A phenylalanine on a beta strand of the target, an HTH merR-type domain-containing protein from Candidatus Shapirobacteria, offered its ring to the 89-residue minibinder that began this run. All the structures here were modeled, so every effect on binding is a prediction and none is a measurement.

Target sequence: MSPIKTVVTKNGICYTKEATNGVSFSLTAAEVMKIYHTTKSTLFRQEKNYELAIPRSLNLHSARLYDDQILLRLAHTIRNIQVSDLPDKIVITGPTGNQAILPKRR

Starting binder: NLSYREEIEEFFDKLERIYKDDPEALRIIRRMRAISREYSVEGEEASAVITMYLEDGEQVDIGFADQKSFNEAKDLADDLIEYLEKKKQ

Backbone model:
């Protein structure tokens, strides 16, 4: 997924390669279930089956944080998800028409 | 241990100290802070999250249940990063 900037862990610590101070955007499990039209059990099973390392919030009750990389990986594991790769964004469309729009960063 | 609100406030306090000599950055940061104070939610209500982090590894998660307020905060965060990147060589 280009040009989305990826945080790469070093010795298990996550660094933002392109910014000294940074911001990222994530969806919660509830929103992912809504967009992908799936259940909690299915979502968590796919996380386990594909060994997805889902970050957990330190200050939002340990909520799972689904960033753009994780959302794209999941779109390929869950049924009836359409992925559109456009010049300035990636659009993930679920079976009921709900969408996650992943802006491409520079 | 700090509450959700206290962690967000401490993060913005530190962020404003880092950029204390940059009025343009401060203007954007303070608008983000105001939106966070008024609209952020704690707990399972959050549907979208803005994660802010610093070079020293400190981070905070700010949850939103409302798409409009999330988008306002996201646009400001994008503006801040764009401004800061333009200042770099």
């Amino acid at each position: 997924m280009s040009p989305i900037k990826t945080v790469v862990t070093k010795n298990g610590i996550c660094y933002t390669k392109e910014a000294t101070n940074g911001v990222s955007f994530s969806l919660t499990a509830a929103e992912v279930m809504k967009i992908y039209h799936t259940t909690k059990s299915t979502l968590f099973r796919q996380e386990k089956n594909y060994e997805l390392a889902i970050p957990r919030s330190l200050n939002l009750h340990s909520a799972r944080l689904y960033d753009d990389q994780i959302l794209l990986r999941l779109a390929h594991t869950i049924r009836n998800i359409q992925v559109s790769d456009l010049p300035d964004k990636i659009v993930i469309t679920g079976p009921t028409g709900n969408q996650a729009i992943l802006p491409k960063r520079r | 241990n700090l509450s959700y609100r206290e962690e967000i406030e401490e993060f913005f306090d530190k962020l404003e100290r880092i950029y204390k000599d940059d009025p343009e950055a401060l203007r954007i940061i303070r608008r983000m802070r105001a939106i966070s104070r008024e609209y952020s939610v704690e707990g399972e209500e959050a549907s979208a999250v803005i994660t802010m982090y610093l070079e020293d590894g400190e981070q905070v998660d700010i949850g939103f249940a409302d798409q409009k307020s999330f988008n306002e905060a996201k646009d400001l965060a994008d503006d801040l990063i764009e401004y800061l990147e333009k200042k770099k060589q």

That phenylalanine was F25. The binder's first strand ran alongside it, with S47, V49, T51 and Y53 making backbone hydrogen bonds to target T28, S26, S24 and G22. Binder I50 and the third helix, through F70, K74, A77 and I81, covered target F25 and V23. Binder Y4, E42 and D61 met a target loop running from S57 to H61. Each design was built on, and compared with, the best so far, which I call the baseline.

The first design combined A to H at position 46 with T to L at position 51, and was strongly disfavored by the calculation. No reliable complex emerged. Both residues had bonded through their backbones, to target T28 and S24 respectively. Larger side chains may have disturbed the strand pairing, though either could have been responsible.

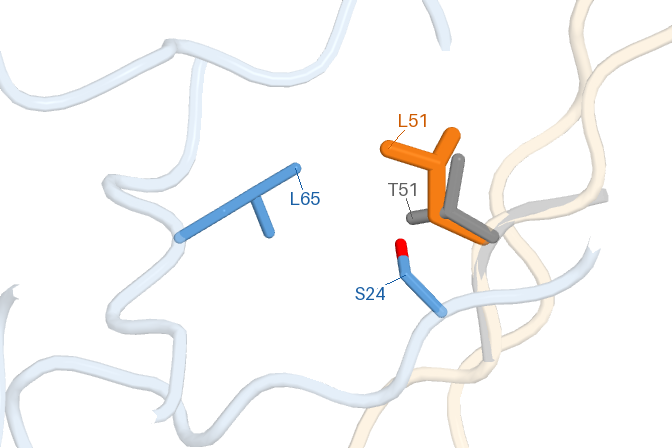
T to L at position 51, overlaid on the earlier pose near target S24 and L65, with the old side chain gray, the new one orange and target residues blue. Each close-up shows one of several predicted models, with close polar atoms joined by dashes; a bond that most other predictions lack is treated as absent in the text.

V to F at position 49, together with Y to N at position 53, was predicted to be very harmful. The model could no longer place the binder with confidence. V49 had rested against target L65, and Y53 against G22 and V23. A phenyl ring may have been too bulky at 49, but the pair could not be separated.

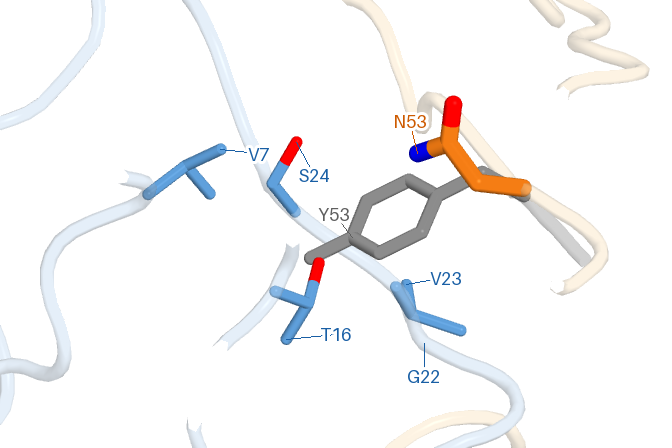
Y to N at position 53, overlaid on the earlier pose near target G22, V23 and S24.

The calculation strongly disfavored Y to W at position 4 with V to E at position 41. Y4 had packed against target L60, and V41 had grazed it. A larger ring or a charge beside that leucine could explain why no dependable pose remained.

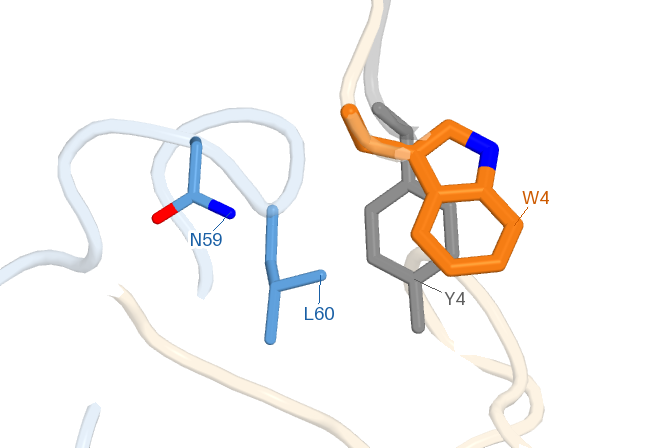
Y to W at position 4, with target N59 and L60.

D to L at position 61, made alone, was predicted to be severely harmful. The aspartate had hydrogen-bonded to target S57, while its backbone bonded to N59. Leucine has no polar side-chain atoms, and the docking became uncertain, suggesting that this loop needed a polar partner.

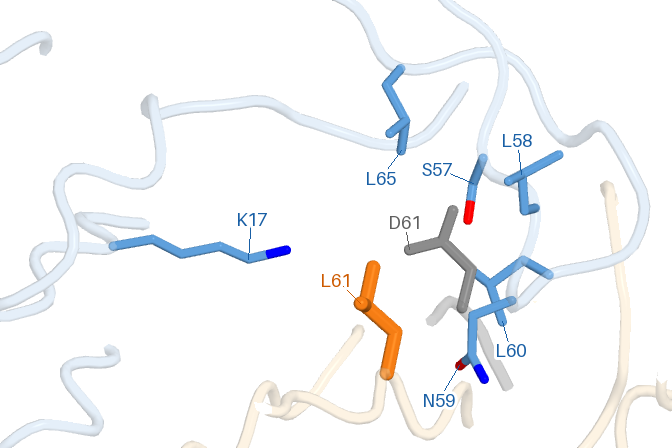
D to L at position 61, beside the target loop from S57 to L60.

Next came G to Q at position 63, which the calculation heavily disfavored. The glycine, in the binder's second strand, had only brushed target L60. With no credible pose to inspect, I could only infer that there was little room for a side chain, or that the fold relied on glycine.

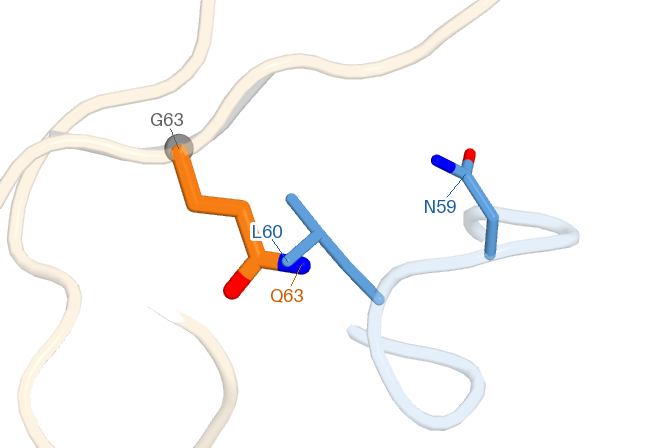
G to Q at position 63, overlaid on the earlier pose near target N59 and L60.

E to P at position 55 was predicted to be helpful. The backbone of E55 had bonded to target N21, whereas the proline just grazed M1. The pose shifted, bringing binder I81 against N21 and taking Y53 off V23. Proline restricts the backbone, so it may have steadied this loop; its own contact hardly explained the gain. This design became the baseline.

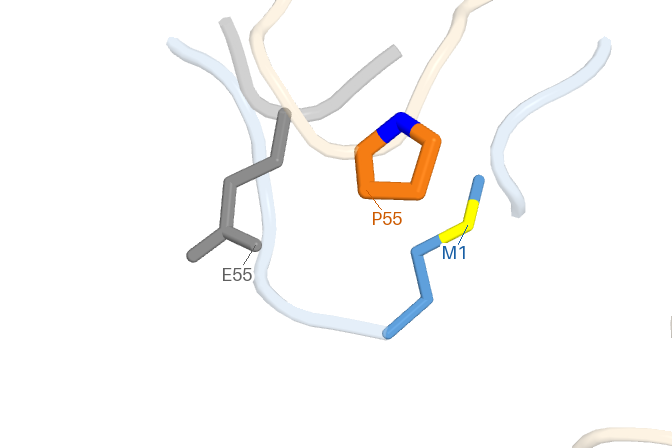
E to P at position 55 near target M1, with the old binder overlaid on the new pose.

Y to T at position 53 was predicted to be harmless, though no improvement. Threonine kept both the backbone bond and the packing with target G22, while the pose moved and binder I81 left N21. The aromatic ring therefore seemed dispensable. The baseline kept its tyrosine.

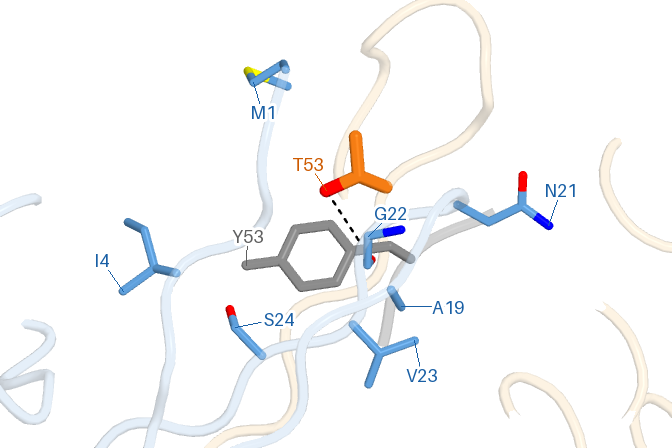
Y to T at position 53, with target A19, N21, G22 and V23.

D to N at position 61 was strongly disfavored by the calculation. Asparagine is nearly the same size as aspartate and can still hydrogen-bond, yet no trustworthy complex formed. Polarity alone was apparently insufficient near target S57, and the carboxylate's charge or its paired acceptor oxygens probably mattered.

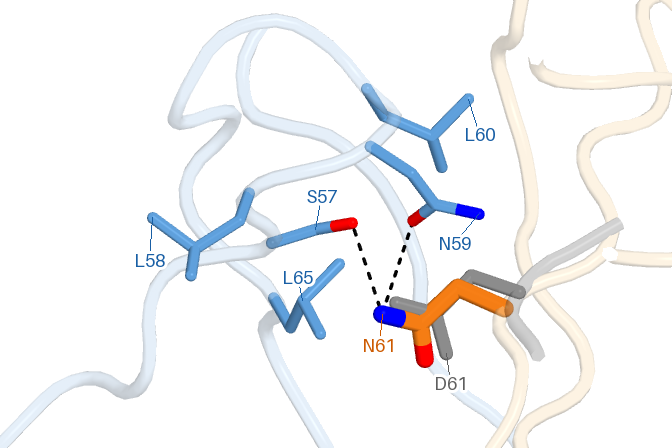
D to N at position 61, with target S57, L58 and N59.

A design pairing E to R at position 42 with K to F at position 74 was predicted to be very harmful. E42 had hydrogen-bonded and packed with target H61, and K74 had lain against F25 and P103. One substitution reversed a charge and the other replaced a flexible chain with a rigid ring; either might have cost the binder its defined pose.

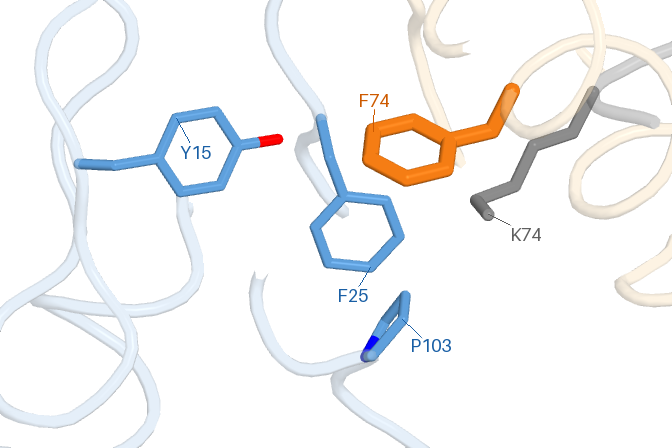
K to F at position 74, with target Y15, F25 and P103.

A to Y at position 73 plus A to I at position 77 was also heavily disfavored by the calculation. A73 had made no consistent target contact, but A77 had sat against V23 and F25. The binder could not be docked convincingly, perhaps because the added bulk held its helix away from the target strand.

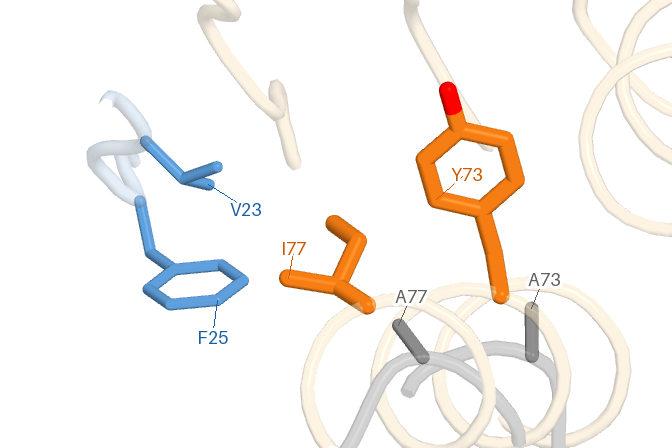
A to I at position 77 and A to Y at position 73, with target V23 and F25.

On its own, A to S at position 77 was predicted to be harmful. Serine still touched target V23 but lost F25. A hydroxyl probably suited this greasy patch less well than a bare methyl group.

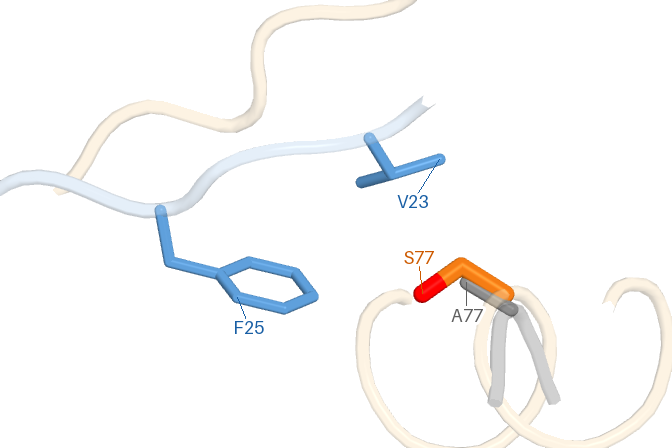
A to S at position 77, with target V23 and F25.

The calculation favored V to I at position 49 combined with Q to M at position 67. Isoleucine preserved the backbone bond to target S26 and the packing on L65, and also reached T28 and L60. Methionine lightly touched target L27 and E31, where glutamine had made no steady contact. The extra carbon at 49 plausibly filled a hydrophobic space while keeping a strand-friendly branched shape, but neither substitution was tested alone. Both joined P55 in the baseline.

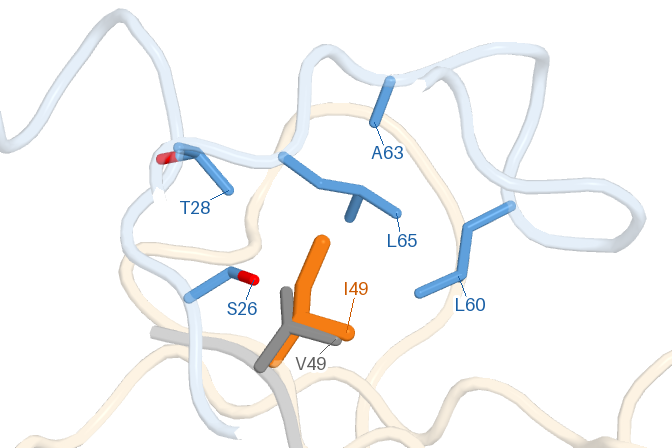
V to I at position 49, with target S26, T28, L60 and L65.

A to F at position 77 was disfavored by the calculation. The ring contacted target V23 and F25, as alanine had, but binder I81 lost both N21 and V23. It seemed to prop the next helical turn away. Taken with the serine result, this pointed to a small, nonpolar residue at 77.

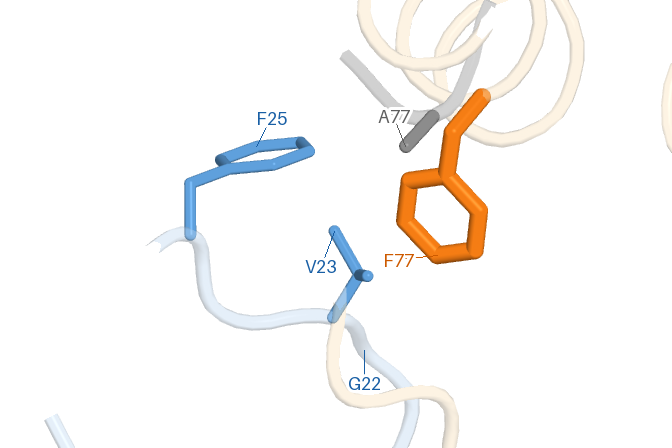
A to F at position 77, with target G22, V23 and F25.

V to G at position 60 was predicted to be severely harmful. The valine had only skimmed target N59, so the lost contact hardly accounted for the unresolved pose. Glycine may have loosened the strand that carried binder D61.

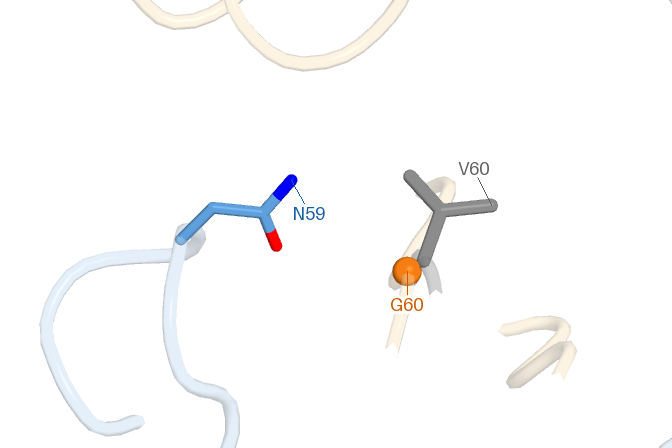
V to G at position 60, with target N59.

A to S at position 48 with V to I at position 60 was strongly disfavored by the calculation. Both kept their faint contacts, 48 with target S26, L27 and T28, and 60 with N59. Binder Y53 lost its packing on target A19, but the contacts did not explain so large a penalty.

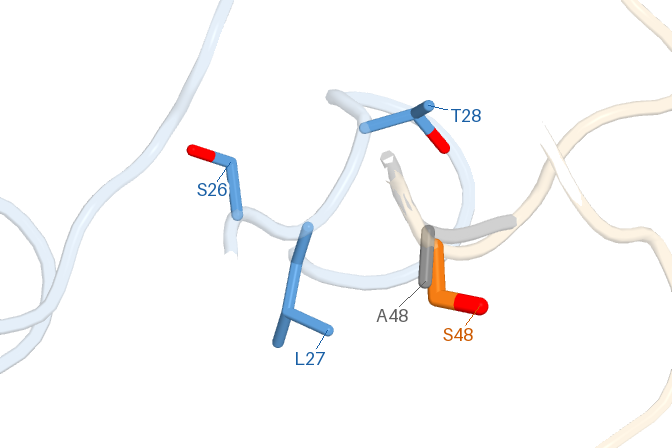
A to S at position 48, with target S26, L27 and T28.

R to E at binder position 31, alongside Y to P at position 53, was predicted to be harmful. Position 31 had no lasting target contact either way. In this baseline Y53 had bonded to the backbones of target K17 and G22 and packed on A19 and G22; proline only packed on G22 and V23. Unlike threonine, proline lacks an amide hydrogen for strand pairing, which made it the likelier cause, though not an isolated one.

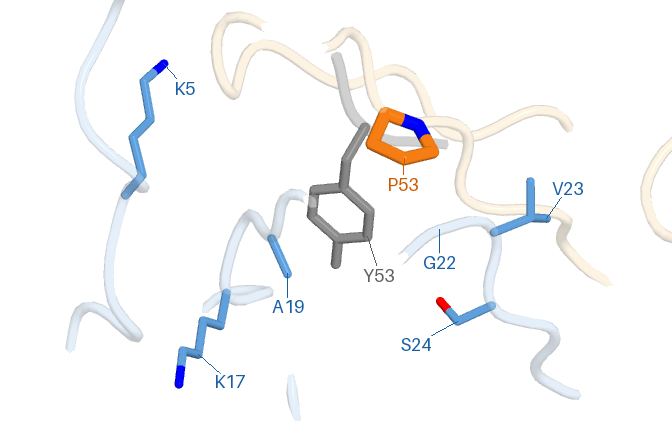
Y to P at position 53, with target K17, A19, G22 and V23.

The calculation heavily disfavored A to S at position 46 with D to H at position 61. A46 had bonded through its backbone to target T28, and D61 had engaged S57, L58 and N59. No secure pose survived. This fitted a need for aspartate at 61, although the serine may have contributed.

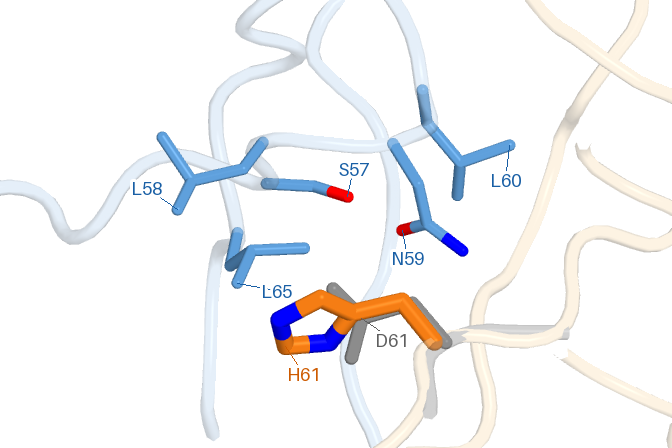
D to H at position 61, with target S57, L58 and N59.

K to R at position 74 and D to M at position 78 were together predicted to be helpful. Both old residues had packed only on target F25 in this baseline. Arginine added P103 and a hydrogen bond to the backbone of I101, while methionine added P103 and R106. Elsewhere, binder S47 gained a hydrogen bond to target E31 and M67 settled against it, while Y53 left A19 and A77 left V23. Arginine's longer reach and the removal of a carboxylate from beside F25 could both have helped. The two substitutions entered the baseline.

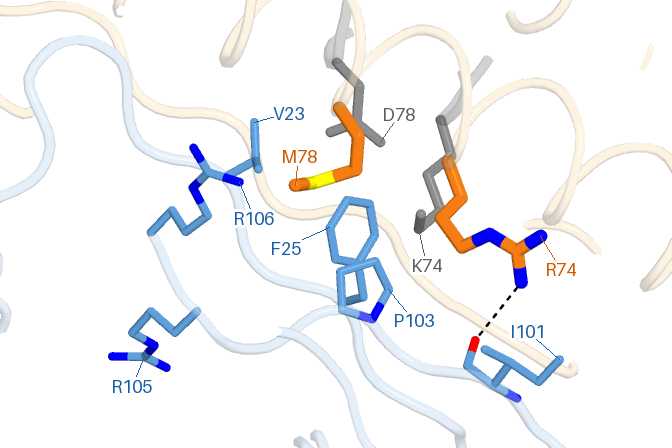
D to M at position 78 and K to R at position 74, with target F25, I101, P103 and R106.

R to N at position 74, with L to Q at position 84, was predicted to be very harmful, and left no well-defined complex. Asparagine was probably too short to cover target F25 and P103 and still reach I101. L84 had no steady target contact, but a polar replacement might have weakened the binder's own packing.

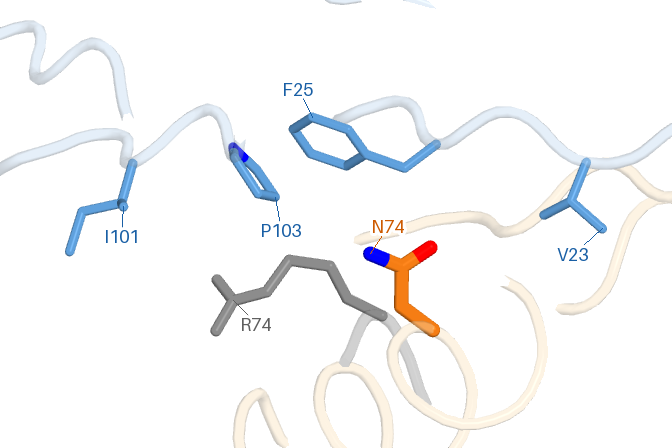
R to N at position 74, with target F25, I101 and P103.

The best design overall thus carried I49, P55, M67, R74 and M78. The calculation strongly favored it over the start and modeled its interface with confidence, including a salt bridge from binder E85 to target R106.

Final binder: NLSYREEIEEFFDKLERIYKDDPEALRIIRRMRAISREYSVEGEEASAIITMYLPDGEQVDIGFADMKSFNEARDLAMDLIEYLEKKKQ

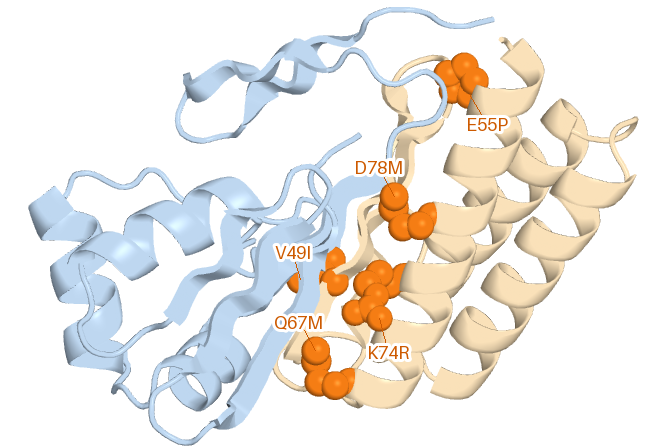
The final complex, with the target pale blue, the binder pale orange and the side chains that differ from the start as orange spheres.

For this target, the predictions favored a binder strand paired through positions 47, 49, 51 and 53 with target T28, S26, S24 and G22. Position 49 suited a branched aliphatic residue facing target L60 and L65, while 53 accepted tyrosine or threonine. Around target F25, they favored hydrophobic cover from binder I50 and F70 and a small alanine at 77, with arginine at 74 and methionine at 78, as a pair, extending toward I101, P103 and R106. Proline suited the loop at 55, and M67, introduced with I49, lay against target E31. At the target's S57 to H61 loop, the favored designs kept binder D61, V60 and G63, along with Y4 and E42, which were varied only in pairs. The predictions argued against replacing the carboxylate at 61, even with its amide, against a hydroxyl or ring at 77, against glycine at 60 or glutamine at 63, and, less certainly, against proline in the pairing strand.